# Tuning a minibinder against a bacterial DNA repair methyltransferase

An exposed phenylalanine on a helix is the landmark of this site on the target, a bacterial methylated-DNA--protein-cysteine methyltransferase. The site also offers a tryptophan, aliphatic side chains and several charges, and the 67-residue binder meets it with helices 1 and 3. All structures here are predicted, and every effect comes from comparing modelled interfaces, not from measurement.

Target sequence: MPEATFIYKQSYPIRTQMPNNYIKEIIKQLDEYFAGSRQHFNLTLAYHGTPFQQAVWKALQEIPYGSTCSYSDIARRIGKAAACRAVGQAIHRNPIALIIPCHRVIAKNGQLVGFSGGLRIKQWLLDFEKQTVIRQTAAGR

Starting binder: EEESEEEILNMLDKVLTHFAINYRKSRIKKEKKKKKGKGKTPLSLEEFLNSPDFKAMAKLLIPILIQ

In silico complex, binder last:
């Protein structure tokens, strides 16, 4: 069967956007991302977390498309340079994977450590973004 | 009227199709960079849609959209 049929079983603390038009806008932007034509999500996000978690998730959203940074980079950006391990835990708790780009954080040595979709998908997302940037730079248009 | 679950699932199918096409392109490109040999052929689209990688991406996206 060509269409995807999925069983929804997960309960996660993302507040559901009640208007179907907002859900359609999220799906539209995800479609553009995977088609390679969108590099930035323009969505109003609502999520809950401790002040520390929210600071981490805000910092993640500043990582440019096609780029990576380390866990210690995130710790420094939020003014808590000694909190690398806690940053990693907050990143693991990211309520809106992909849209809040936790896949763009890697270890200083380049090693992939964790991702809610698995490390194979994390590596693919990083490669996909890098290749998209390379193609757009080469085309000039 | 309520937005049909069918419409939302069809839009999600389009997202997953774009993922599948691009993921498969990257696999084919990596196979071209290897020396020619009697290696396993890349997964067909149908085989990929049943693979753990596709299911992992679908599980990542569904909570964003439904909850």

That phenylalanine is the target's Phe34, and the binder's Val15, His18, Phe19, Met57 and Leu61 start out gathered around it. Each step makes one change to the reference, meaning the best design so far.

1. I64V shortens a helix 3 isoleucine that grazes the target's Ile26, Ile96, Ala97 and Ile99. The variant matches the reference in silico and is not kept. Valine settles against Ile96, which may make up for the missing carbon.

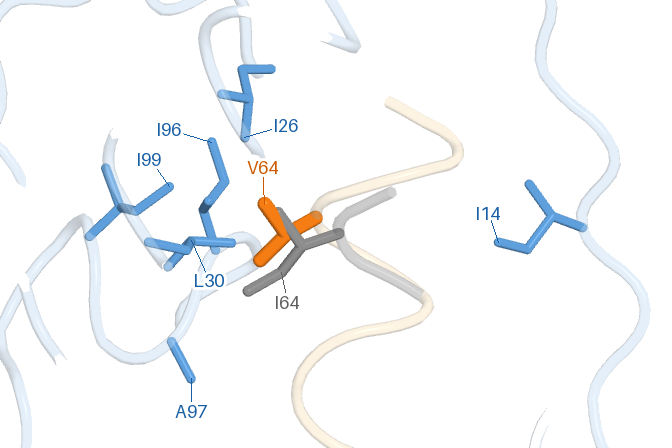
I64V, with the old side chain in gray, the new one in orange and target residues, including Ile26, Ile96, Ala97 and Ile99, in blue. Here and below, any dashes link polar atoms that lie close in one sampled model; a bond that most other predictions lack is treated as absent in the text.

2. K14N replaces a helix 1 lysine lying against the target's Asp31. The computed result is a tie, so lysine stays. Asparagine hardly reaches Asp31, suggesting that this contact contributes little here.

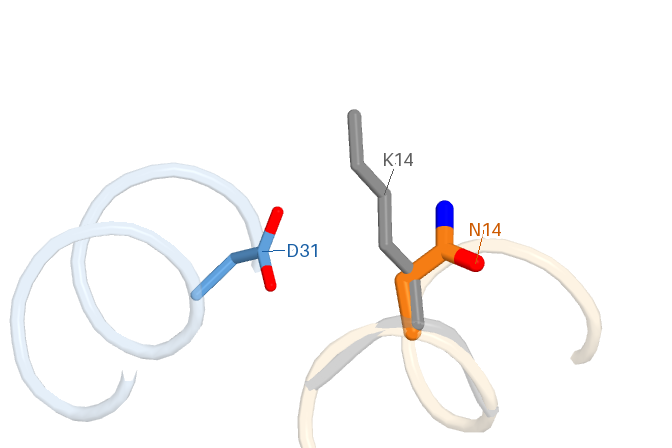
K14N beside the target's Asp31.

3. L49R puts a charge on helix 2, where leucine only brushes the target's Pro2. It outperforms the reference in silico by a wide margin and takes its place. Arg49 has no stable partner on the target. On helix 1, Ser4 gains a hydrogen bond to the target's Asn20 as Glu3 leaves it, while Glu7 and Ile8 pack against the target's Lys24 and Ile27, respectively. The binder may be seated a little differently, but the arginine's own contacts don't explain the gain.

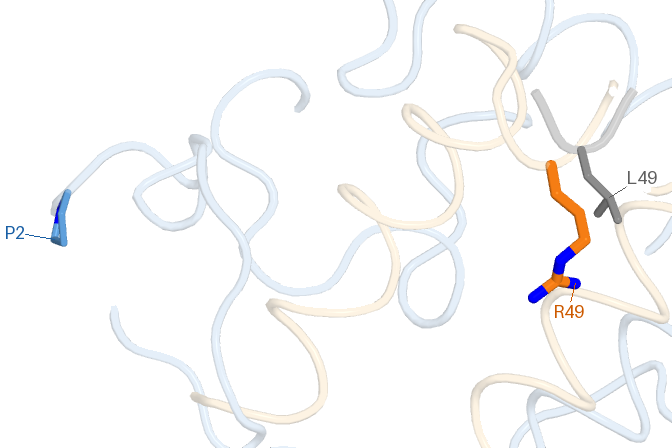
L49R with the target's Pro2.

4. Y23T removes a helix 1 ring that rests on the target's Trp124. This variant underperforms in silico and is dropped. Threonine still touches Trp124 and adds a hydrogen bond to it, but the binder's Ser26 loses its own, and other packing shifts. A small polar side chain is probably a poor substitute for a broad aromatic surface against tryptophan.

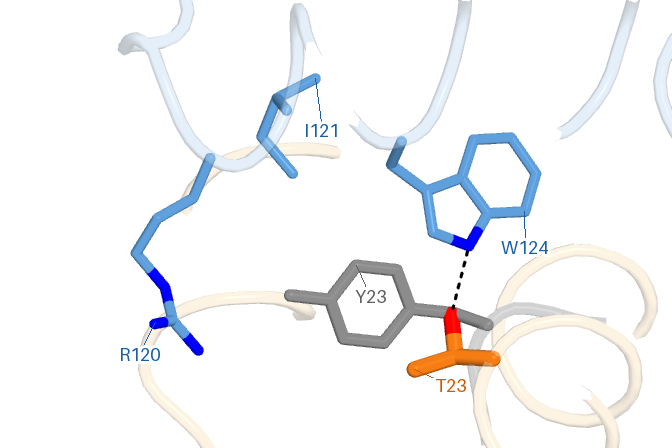
Y23T near the target's Arg120, Ile121 and Trp124.

5. K55Q neutralizes a helix 3 lysine with no lasting target contact. Predicted performance is level, and the reference stands. Glutamine only skims the target's Ile7, so there is apparently little to gain or lose.

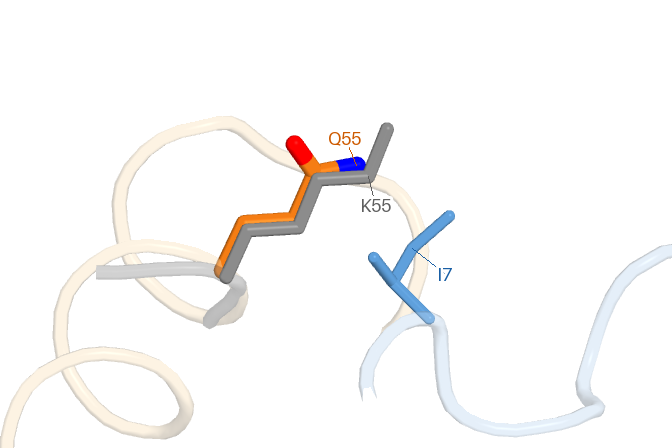
K55Q with the target's Ile7.

6. S4D changes the helix 1 serine that hydrogen-bonds to the target's Asn20. The designs come out even in silico, and serine remains. Aspartate lies against Asn20 and forms a salt bridge with the target's Lys24, perhaps trading one polar interaction for another of similar worth.

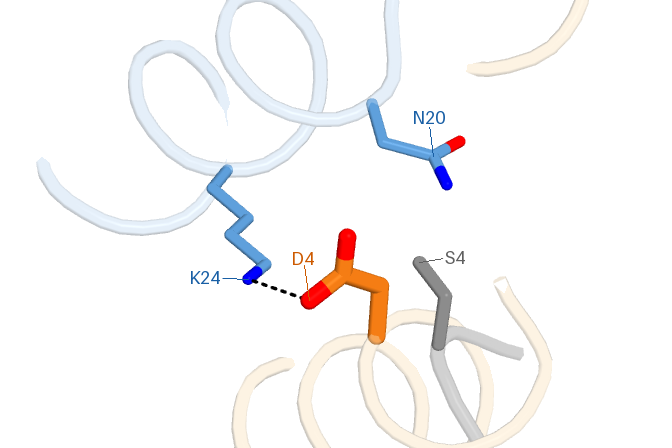
S4D beside the target's Asn20 and Lys24.

7. H18R replaces a helix 1 histidine that hydrogen-bonds to the target's Asp31 and leans on its Phe34 and Ala35. In silico the change outperforms the reference, and it is carried forward. Arginine preserves that packing and makes a salt bridge with Asp31. Its long stem and charged tip likely suit this junction of nonpolar and acidic surface, even though the binder's Ile8 and Asn22 give up some packing.

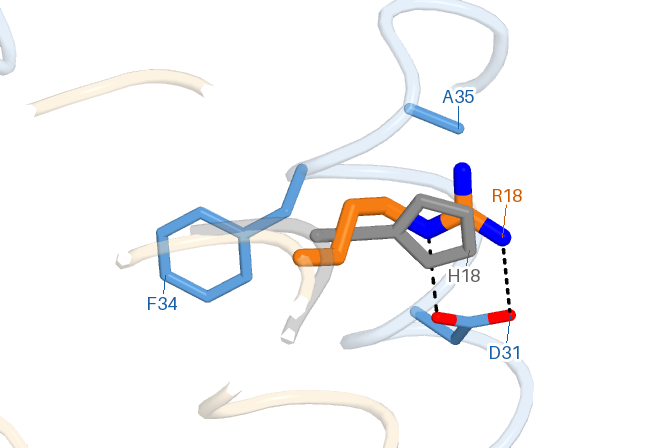
H18R with the target's Asp31, Phe34 and Ala35.

8. K55Q comes up on the updated reference, where Lys55 still lacks a regular target partner. It is again neutral in silico and is set aside. Glutamine finds no partner either, and the shifts on helix 1, including loss of Glu7's salt bridge to the target's Lys24, seem to cancel out or matter little.

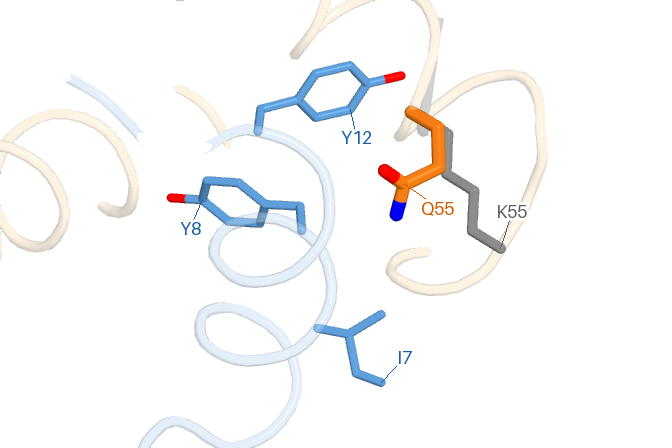
K55Q with the target's Ile7, Tyr8 and Tyr12.

9. P63K swaps out a helix 3 proline that has no consistent contact with the target. The variant outperforms the reference in silico and replaces it. Lysine merely grazes the target's Pro95. Elsewhere, the binder's Ile8 and Leu9 gain packing on the target's Tyr8, Lys55 meets the target's Glu3, and Ser26 loses its hydrogen bond to the target's Trp124. Proline cannot donate a backbone hydrogen bond, so a more regular helix is a plausible explanation.

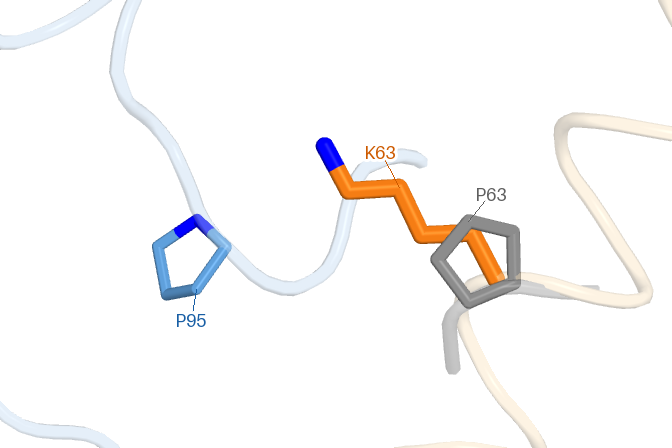
P63K near the target's Pro95.

10. Y23F takes the hydroxyl off the tyrosine lying against the target's Trp124. It performs on a par with the reference in silico, so tyrosine is retained. Phenylalanine packs on Trp124 too. Together with step 4, this suggests that the ring matters more than the hydroxyl.

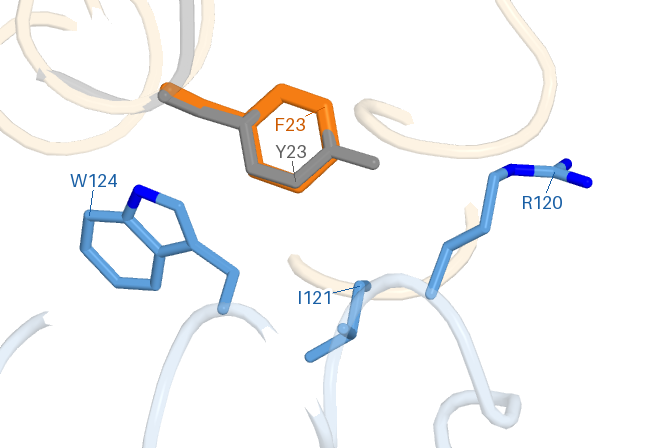
Y23F near the target's Arg120, Ile121 and Trp124.

11. D13A trims a helix 1 aspartate that now sits against the target's Met1. The prediction hardly moves, and the change is not adopted. Alanine maintains the contact, so the carboxylate looks dispensable.

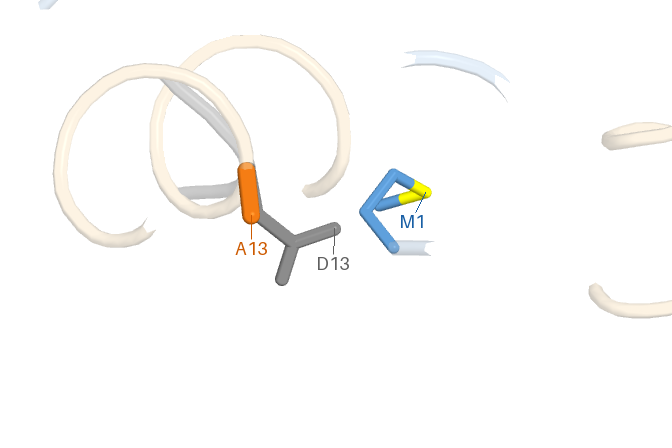
D13A beside the target's Met1.

12. A58Q lengthens a helix 3 alanine in faint contact with the target's Ile7. A computed draw leaves alanine in place. Glutamine makes no persistent contact, while Ser26 regains its bond to the target's Trp124 and the binder's Ile8 and Leu9 lose some packing. The extra length probably points toward solvent.

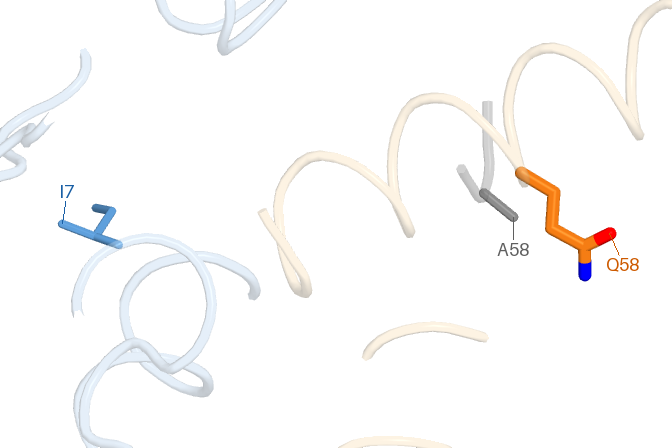
A58Q with the target's Ile7.

13. F19Y adds a hydroxyl to the helix 1 ring that touches the target's Phe34 and Trp124. The variant keeps pace in silico without displacing the reference. Tyrosine holds on to both aromatic partners, so the hydroxyl appears to be tolerated but of no benefit.

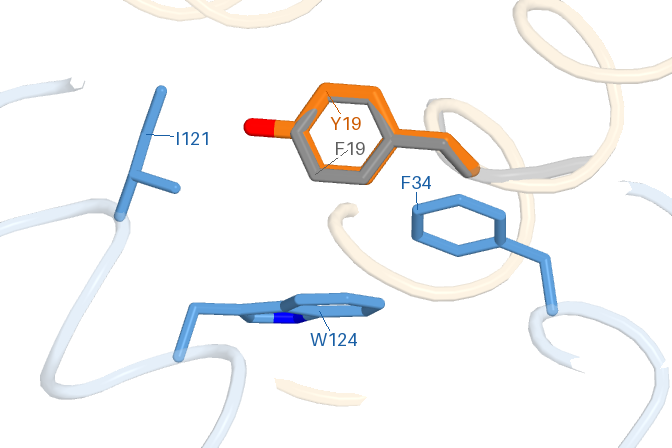
F19Y among the target's Phe34, Ile121 and Trp124.

14. I66Y enlarges an isoleucine near the end of helix 3 that packs against the target's Ser11, Ile14 and Arg15. Modelled performance is about the same, and isoleucine stays. Of those partners tyrosine keeps only Ile14, with mixed gains and losses elsewhere. This position seems forgiving about shape.

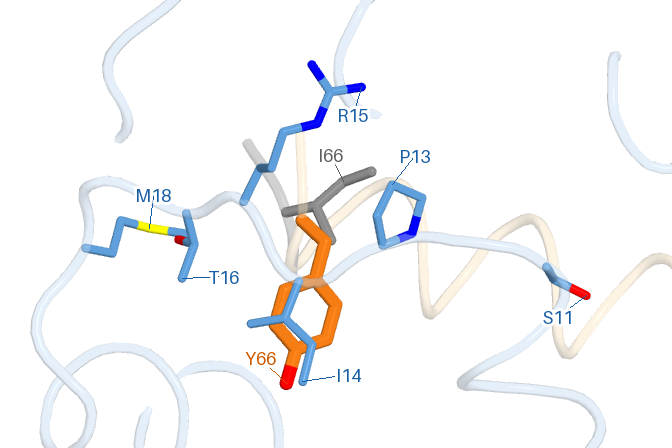
I66Y with target residues including Ser11, Ile14 and Arg15.

15. E7L replaces a helix 1 glutamate that lies along the target's Lys24 and forms a salt bridge with it. Neither version leads in silico, so glutamate remains. Leucine keeps the packing without the charge, hinting that contact with the lysine's hydrocarbon stem is enough.

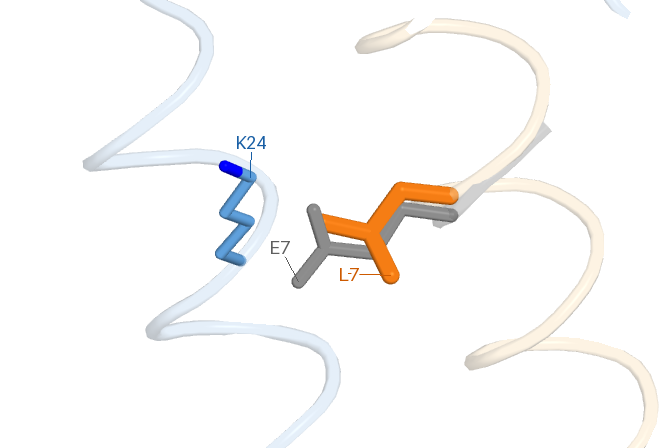
E7L beside the target's Lys24.

16. L60I moves the branch point of a helix 3 leucine resting on the target's Ala97 and Phe115. The variant ties in silico and is not taken up. Isoleucine retains only Phe115, and new packing by the binder's Leu9, Asp53 and Ala58 may offset the loss.

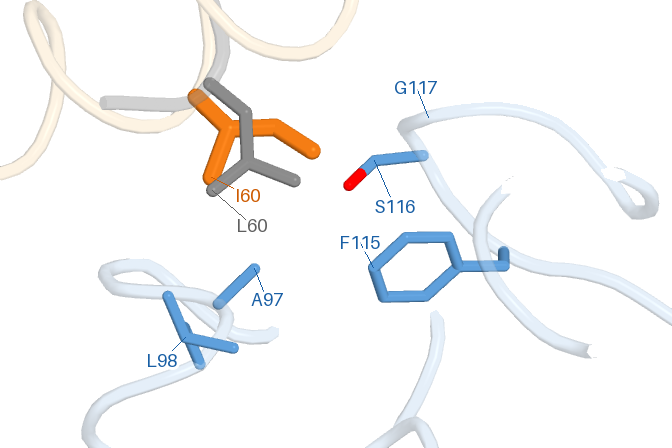
L60I with target residues including Ala97, Leu98 and Phe115.

The best design combines L49R, H18R and P63K. It far outperforms the starting binder in silico, and its interface is predicted with confidence.

Final binder: EEESEEEILNMLDKVLTRFAINYRKSRIKKEKKKKKGKGKTPLSLEEFRNSPDFKAMAKLLIKILIQ

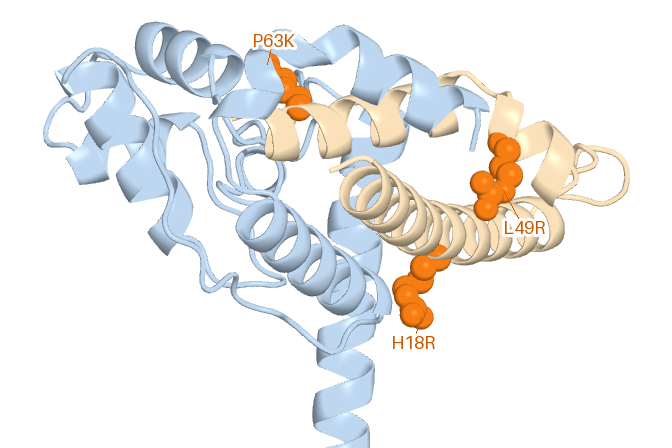
The final complex, with the target in pale blue, the binder in pale orange and side chains that differ from the start as orange spheres.

For this target, the predictions favor a hydrophobic face shared between helices 1 and 3. The binder's Val15, Phe19, Met57 and Leu61 cover the target's Phe34. Its Ile8, Met11 and Leu65 meet the target's helix around Ile23 and Ile27, its Leu9 and Ile62 reach the target's Tyr8, and its Leu60 and Ile64 lie on the target's loops. Most of these positions were never varied, so their roles are inferred from the modelled contacts.

Against the target's Trp124, the models favor a ring at binder position 23, and either phenylalanine or tyrosine serves there and at 19. At position 18 they prefer arginine to histidine, pairing with the target's Asp31 while still covering Phe34. They also favor Arg49 and Lys63, whose benefits are probably indirect.

The predictions argue against shrinking position 23 to threonine or leaving proline at 63. They also give no reason to chase every salt bridge, since neither adding one to the target's Lys24 nor removing one makes an appreciable difference.